Q: The target is a Halobacterial output domain-containing protein from Streptomyces, possibly a single domain of it.

Target sequence: MSSVEKCEAPLHVDRITEALKKTPDPTAAQVAETLHDLGYIAERVDMPRRAADHVEFTLDLRVMDGQLCLSGSTTGTRTTIEAYGGSPEVECQDVRRTS

Starting minibinder: PQIVRVKDNRARIDVDIEAPPNAEVEARATSEDGLSLPDPTFKPDRPTRIRIDQYFPKDIEDSDYTLRVRVGNGRIYTLPIRVEKQ

Structure prediction before any mutation:
Amino acid sequence: MSSVEKCEAPLHVDRITEALKKTPDPTAAQVAETLHDLGYIAERVDMPRRAADHVEFTLDLRVMDGQLCLSGSTTGTRTTIEAYGGSPEVECQDVRRTS
Amino acid sequence: PQIVRVKDNRARIDVDIEAPPNAEVEARATSEDGLSLPDPTFKPDRPTRIRIDQYFPKDIEDSDYTLRVRVGNGRIYTLPIRVEKQ
């Protein structure tokens, strides 16, 4: 990721986190709708997936030579988002990260 | 700056850029705060005057954005735009 993307990532994280607080215990569709209302297009949102007590989602913000991907997990009131570098060869949701 | 009117969190922006046939167009708009919202990648149906479908936050206020557009592996065109909610 570029230094510009590293500075930009917290802006995305903060606005997504705040928006999701308005919908406690959201469905996958509600998370997708929230992201769309923030200006993220459906083509760049991997289909949010409901796990047992939270919703997981991935945003592909790669454009031009950018690498910015966001992977998140939310209960609505609590959201955790990781910003990471993707590549042109691998979709954001397919990037394997050590955890 | 080109005036862009946003309706239903999107706007169509005409950009006078020459594109080779079958070239992909990438675009993003960057807010005054530095937040970039990338658009879908697409192939224009005309070699001149490309139309960008830019998405914006639903609660957008009138403000300035910078639109960046790249055609193929060419240069990045930077256009100042004034966004107005319709």

Every structure here, and every gain, loss or tie, is computed rather than measured.

What does the binder mutation R70→E do?

A: It is far inferior to the starting design by the score. R70, on strand 6, forms a salt bridge with target D65 and a hydrogen bond to the backbone of target M64. Glutamate still touches M64 but loses both, and probably repels D65. The binder keeps R70.

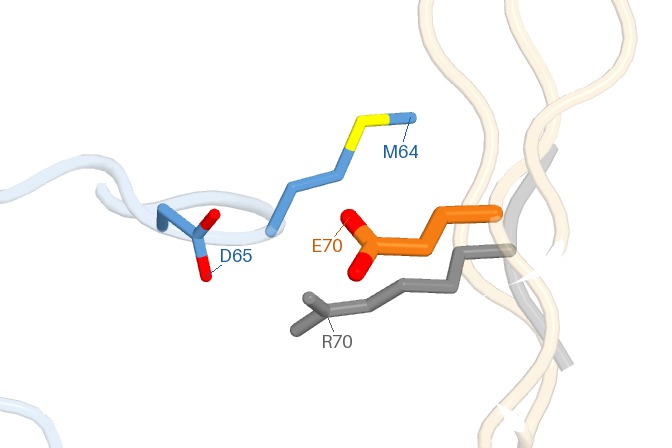
R70→E beside target M64 and D65, with the old side chain gray, the new one orange and target residues blue. In every panel, a dashed line is a polar contact in that particular model; some don't hold up in repeat predictions, and the text doesn't count them.

Q: How about A27→L, L35→G and D39→A together?

A: By the score, this is far inferior to the start, and the binder sits differently. L35, on strand 4, rests against the target's helical L11, H12 and R15, a contact glycine cannot supply. The backbone hydrogen bond from binder position 39 to target R44 also goes, while position 27 still only grazes the target. The blame cannot be divided.

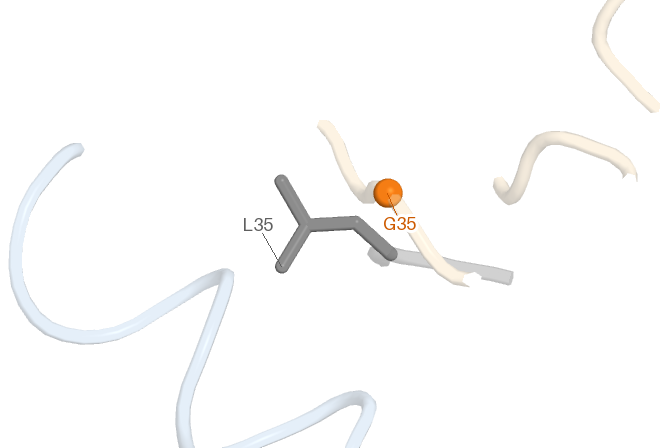
L35→G, with the old binder overlaid on the new pose.

Q: What comes of R28→M, S36→G and Y55→Q?

A: The combination is superior by the score and becomes the best design so far. On strand 5, Y55 lies against target H36 and I41. Glutamine keeps those contacts, reaches target G39, and adds hydrogen bonds to H36 and the backbone of target Y40. M28 covers target V63 as arginine did, and G36 keeps a backbone hydrogen bond to target E8 while giving up serine's side-chain one. No single mutation can take the credit.

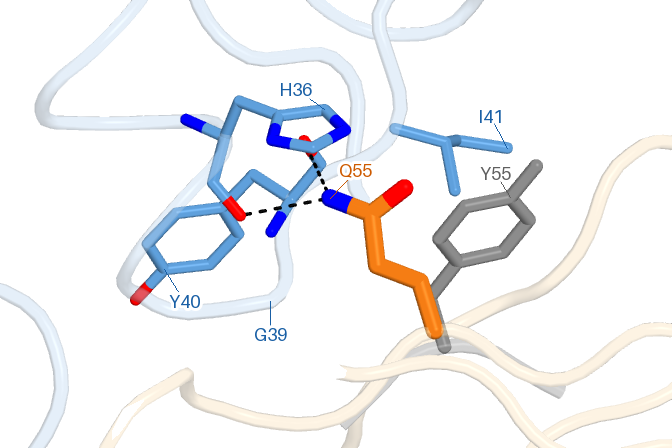
Y55→Q with target H36, G39, Y40 and I41.

Q: And D33→Q on that design?

A: The score rates it inferior, so D33 stays. Either residue in this loop only brushes target L11. Binder L37 loses contact with target Y40, but the local contacts don't explain why.

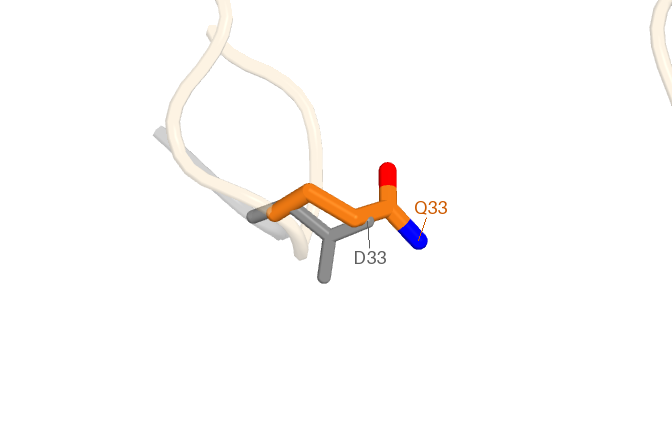
D33→Q in a binder loop.

Q: What happens with L37→G?

A: It is far inferior by the score, with no reliable binding pose predicted. L37, on strand 4, nestles against target G39 and Y40. Glycine removes that hydrophobic contact and may loosen the strand too.

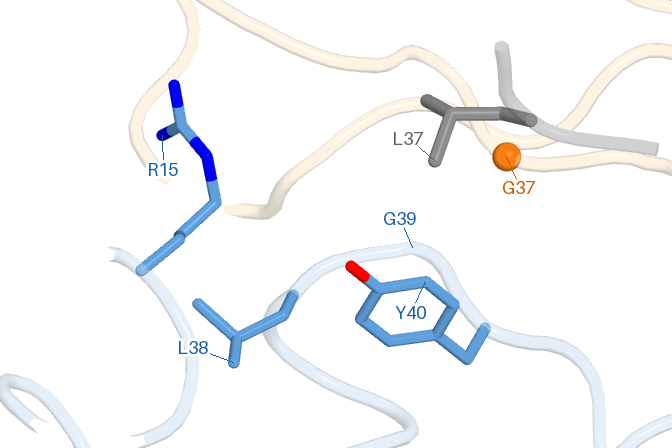
L37→G with target R15, L38, G39 and Y40.

Q: How does E26→R fare?

A: Against the best design so far, it is far inferior by the score. E26, on strand 3, touches target M64 and hydrogen-bonds to its backbone. Arginine keeps only the touch, which suggests that a hydrogen-bond acceptor is needed here.

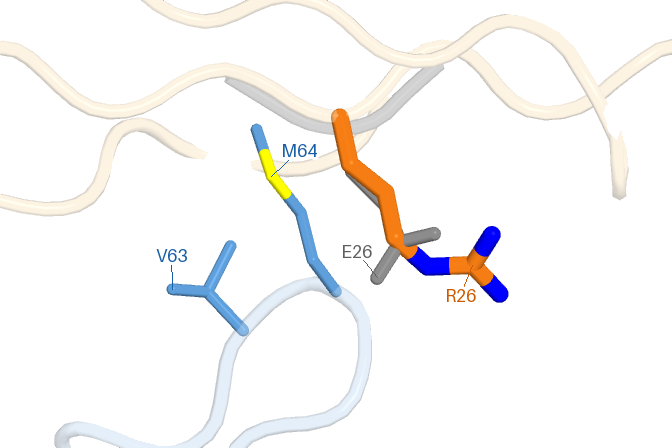
E26→R with target V63 and M64.

Q: Suppose the step is A27→F with Q55→S?

A: The pair is far inferior by the score and yields no dependable pose. Serine is probably too short for Q55's bonds to target H36 and Y40. A27 only skims target V63 and M64, but a bulky ring there could disturb strand 3. Either may be responsible.

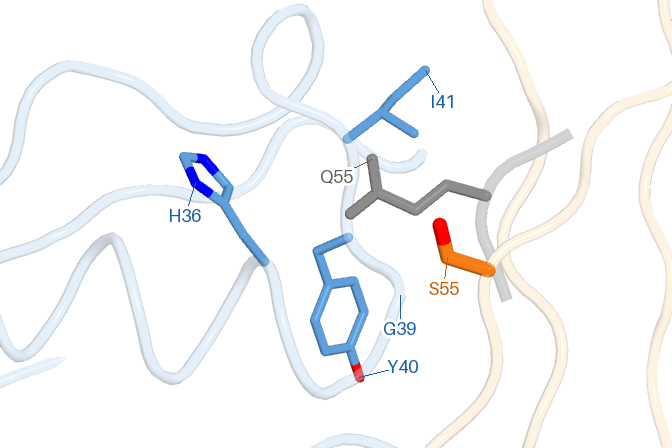
Q55→S with target H36, G39, Y40 and I41.

Q: What about I17→L with D39→A?

A: This design is superior by the score, and both mutations carry forward. Loop position 17 has no lasting target contact either way. A39 gives up the backbone hydrogen bond to target R44 and only grazes it and target I41, while binder L37 slips off target G39. The contacts don't account for the gain, though D39→A, part of an earlier failed step, is evidently tolerable here.

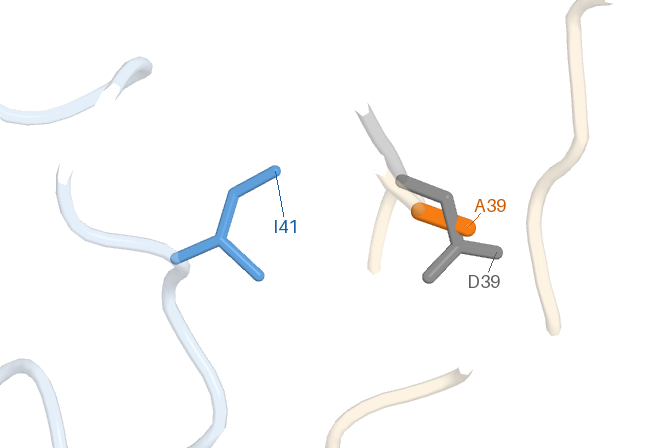
D39→A beside target I41.

Q: What does N9→Q change?

A: The score finds it superior, making it the best design so far. Both amides hydrogen-bond from this loop to the backbone of target H36. Glutamine's extra length may make the bond easier to form, though the contact itself is the same.

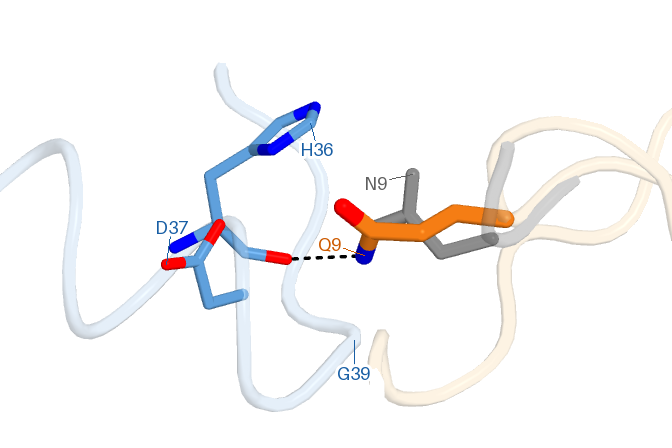
N9→Q with target H36, D37 and G39.

Q: And A39→I, F56→A and R68→K together?

A: They are far inferior by the score, and the pose shifts. K68 still meets target M64, I39 now brushes target H12, and position 56 loses its light touch on target G39. Elsewhere, binder Q9 and G36 lose their bonds to target H36 and E8, and L37 leaves target Y40. The damage is widespread, with no clear source.

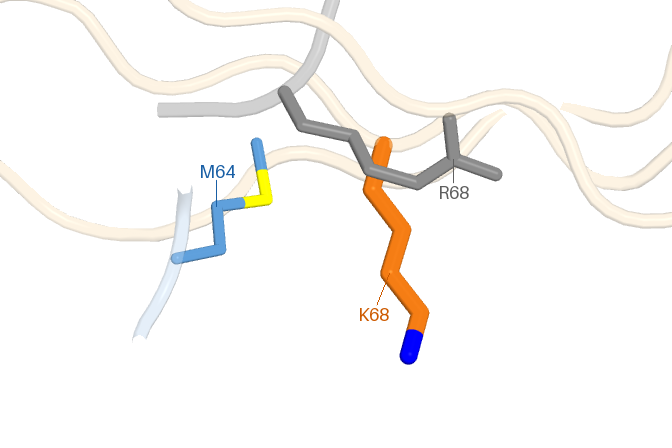
R68→K beside target M64.

Q: Where do A27→F, G34→K and R70→N lead?

A: To a design far inferior by the score, without a credible pose. Asparagine cannot replace R70's salt bridge to target D65. The other mutations put large side chains where small residues only graze the target, at V63 and M64 for position 27 and at E8 and L11 for position 34. Any of them could contribute.

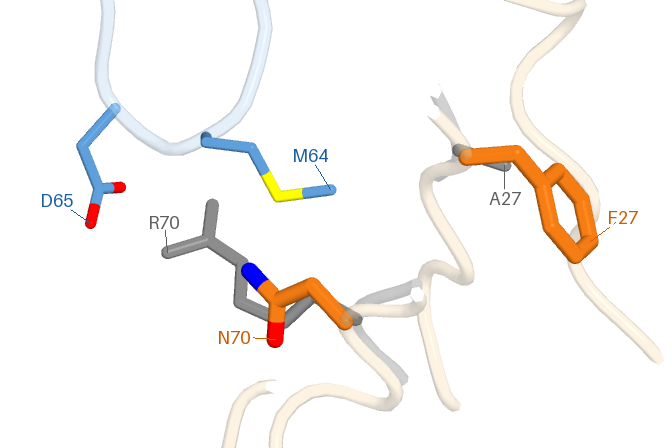
R70→N and A27→F with target M64 and D65.

Q: What if Q9→N is paired with P38→A?

A: By the score, the result is inferior. N9 now only brushes target H36 and D37, without the hydrogen bond. P38, on strand 4, fits against target R44, L61 and V63, and the smaller alanine misses L61. Binder G36 also loses a backbone bond to target H12, although L37 regains target G39. Q9 and P38 stay.

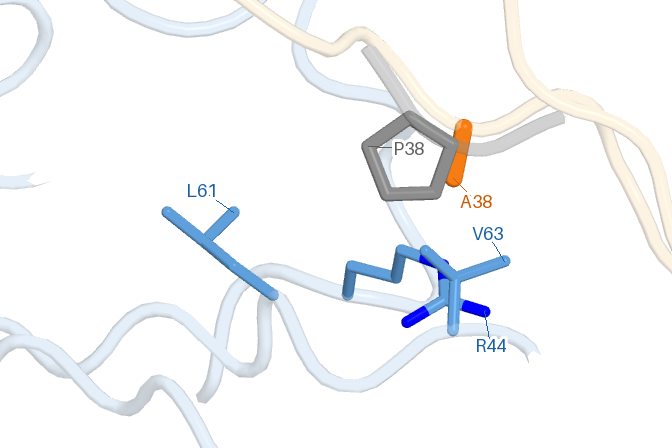
P38→A with target R44, L61 and V63.

Q: How do G34→I and R70→D do?

A: They come out far inferior by the score. D70 loses hold of target M64 and D65 and merely grazes target V4, while I34 has no stable contact. This fits a need for positive charge at binder position 70, though I34 may share the blame.

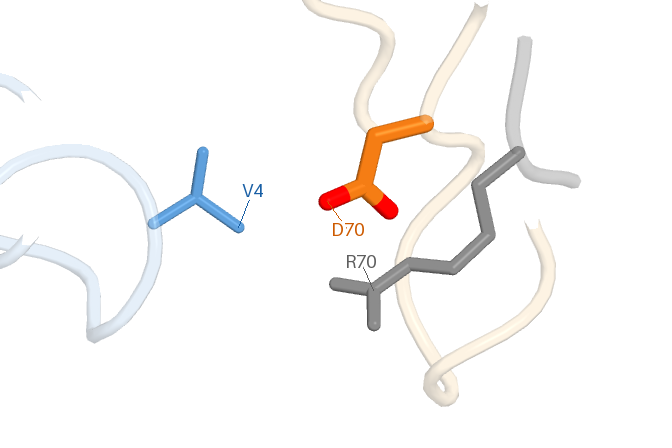
R70→D with target V4, the old binder overlaid on the new pose.

Q: What about K58→H, R68→W and V69→E?

A: The score is about level, so the best design so far stands. H58 keeps the loop's contact and backbone-to-backbone hydrogen bond with target D37, a bond that needs no particular side chain. On strand 6, W68 lies against target M64 as arginine did, and position 69 still hardly touches it.

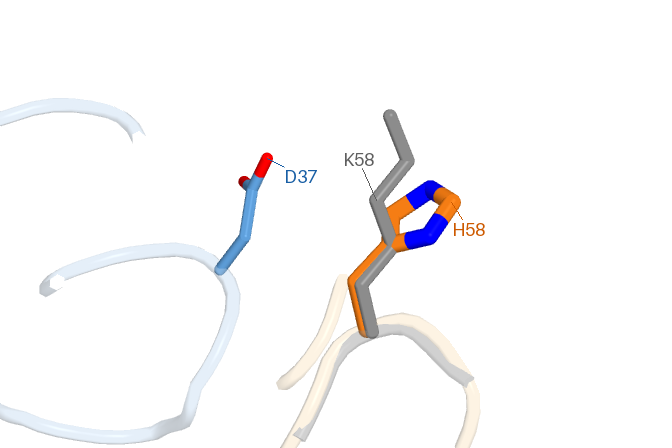
K58→H beside target D37.

Q: And Q55→D alone?

A: It is roughly equal by the score, and Q55 is retained. Aspartate keeps contact with target I41 but loses the hydrogen bonds to target H36 and Y40. Those bonds therefore seem to matter less than the structure suggests.

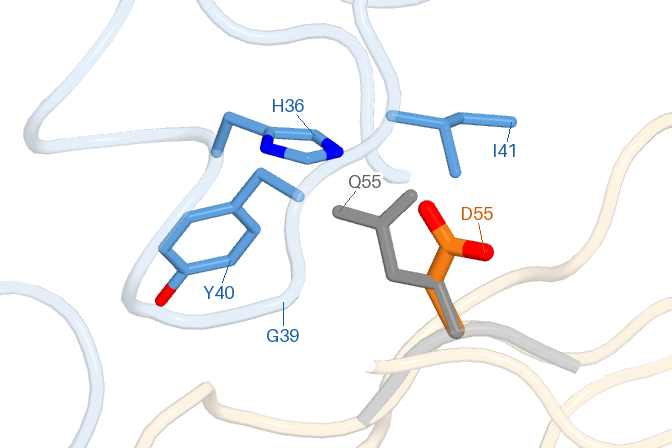
Q55→D with target H36, G39, Y40 and I41.

Q: What follows from E26→T, Q55→H and F56→T?

A: The score puts this step as inferior. H55 keeps most of glutamine's contacts, except the bond to target Y40, and T56 only skims target D37 and G39. T26 loses the backbone bond to target M64, as does binder R70, and binder G36 loses its bond to target H12. A weaker grip on M64 is a plausible cause, but it is not isolated.

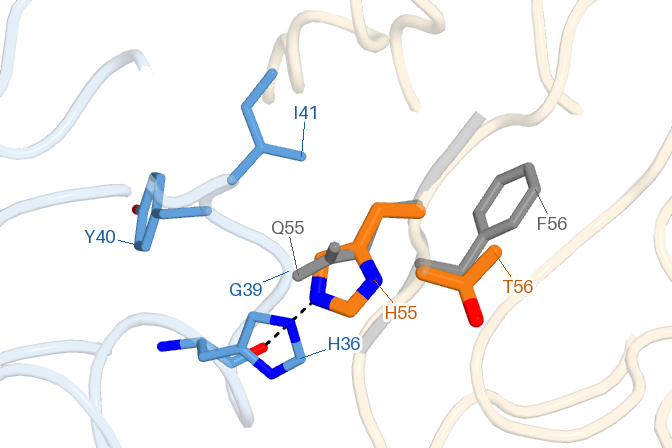
Q55→H and F56→T with target H36, G39, Y40 and I41.

Q: And Q9→S, Q55→N and F56→Q?

A: That variant is far inferior by the score. None of the new residues holds a lasting target contact, so the bonds to target H36 from positions 9 and 55 vanish together. Each step replacing F56 has fared badly, hinting at a structural role, though other mutations always accompany it.

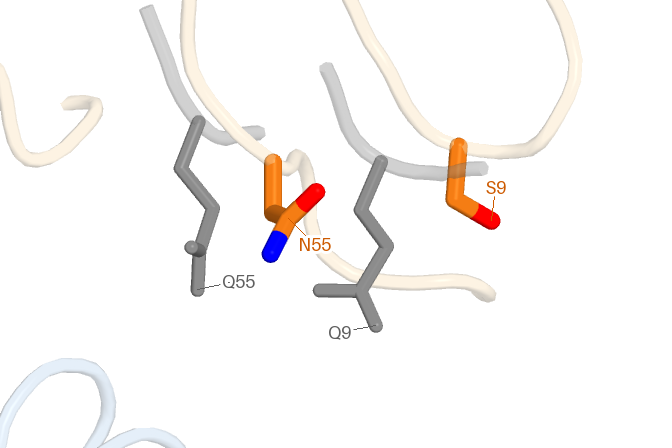
Q55→N and Q9→S, with the old binder overlaid on the new pose.

Q: What does P38→W do?

A: It proves far inferior by the score. Tryptophan keeps target R44, L61 and V63 and adds target H12. However, binder M28 loses target V63, G36 loses its bond to target H12, and L37 loses target Y40. The large ring probably pushes its neighbours out of place.

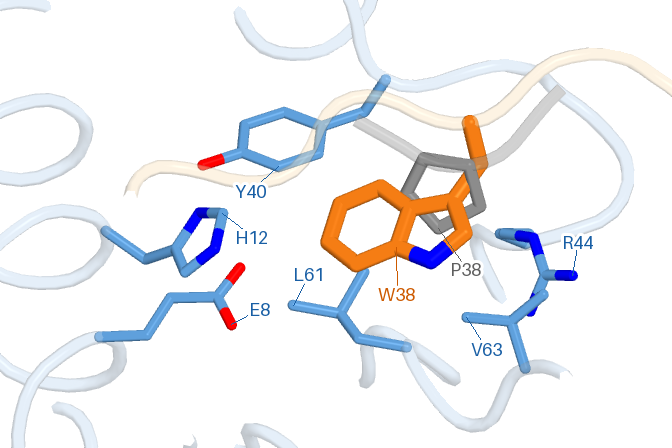
P38→W with target E8, H12, Y40, R44, L61 and V63.

Q: How about A27→E?

A: By the score it is far inferior, and no trustworthy pose emerges. A27 scarcely meets target V63 and M64, so lost contacts explain little. Leucine and phenylalanine also appear only in poor designs, suggesting that this position has little room.

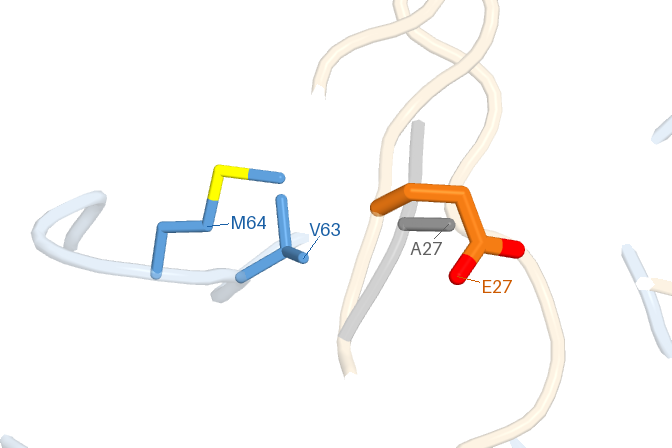
A27→E with target V63 and M64, the variant overlaid on the earlier design's pose.

Q: Which design is best overall?

A: The one carrying N9→Q, I17→L, R28→M, S36→G, D39→A and Y55→Q. It is far superior to the start by the score, and its interface is predicted with confidence.

Final sequence: PQIVRVKDQRARIDVDLEAPPNAEVEAMATSEDGLGLPAPTFKPDRPTRIRIDQQFPKDIEDSDYTLRVRVGNGRIYTLPIRVEKQ

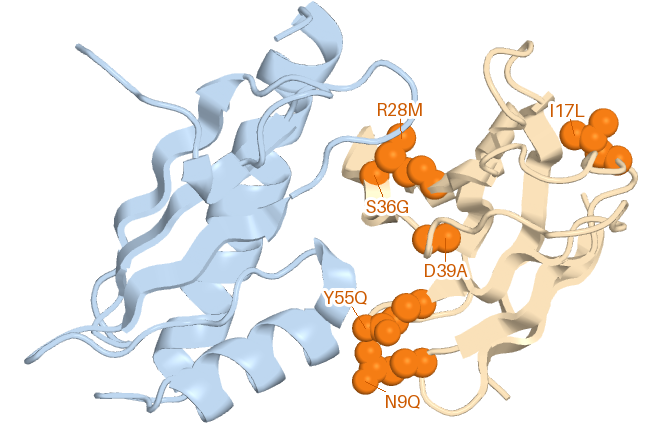
The final complex, with the target pale blue, the binder pale orange and side chains that differ from the start as orange spheres.

Q: What does this target want from a binder?

A: The predictions favor a firm hold on the target loop containing V63, M64 and D65. Binder E26 and R70 hydrogen-bond to the M64 backbone, and R70 pairs with D65, while binder M28, R68 and I76 supply packing around that loop.

On binder strand 4, they favor hydrophobic L37 against target Y40, compact P38 against target R44, L61 and V63, and probably L35 against target L11, H12 and R15. Binder G36 bonds to target E8 and H12 through its backbone.

At target H36, glutamine is preferred to asparagine at binder position 9. Binder Q55 bonds there too, but aspartate does about as well, and binder positions 58 and 68 also appear tolerant.

In the binder, the predictions argue against reversing the charge at 26 or 70, stripping the side chain from 37, adding bulk at 38, enlarging A27 or swapping D33 for glutamine.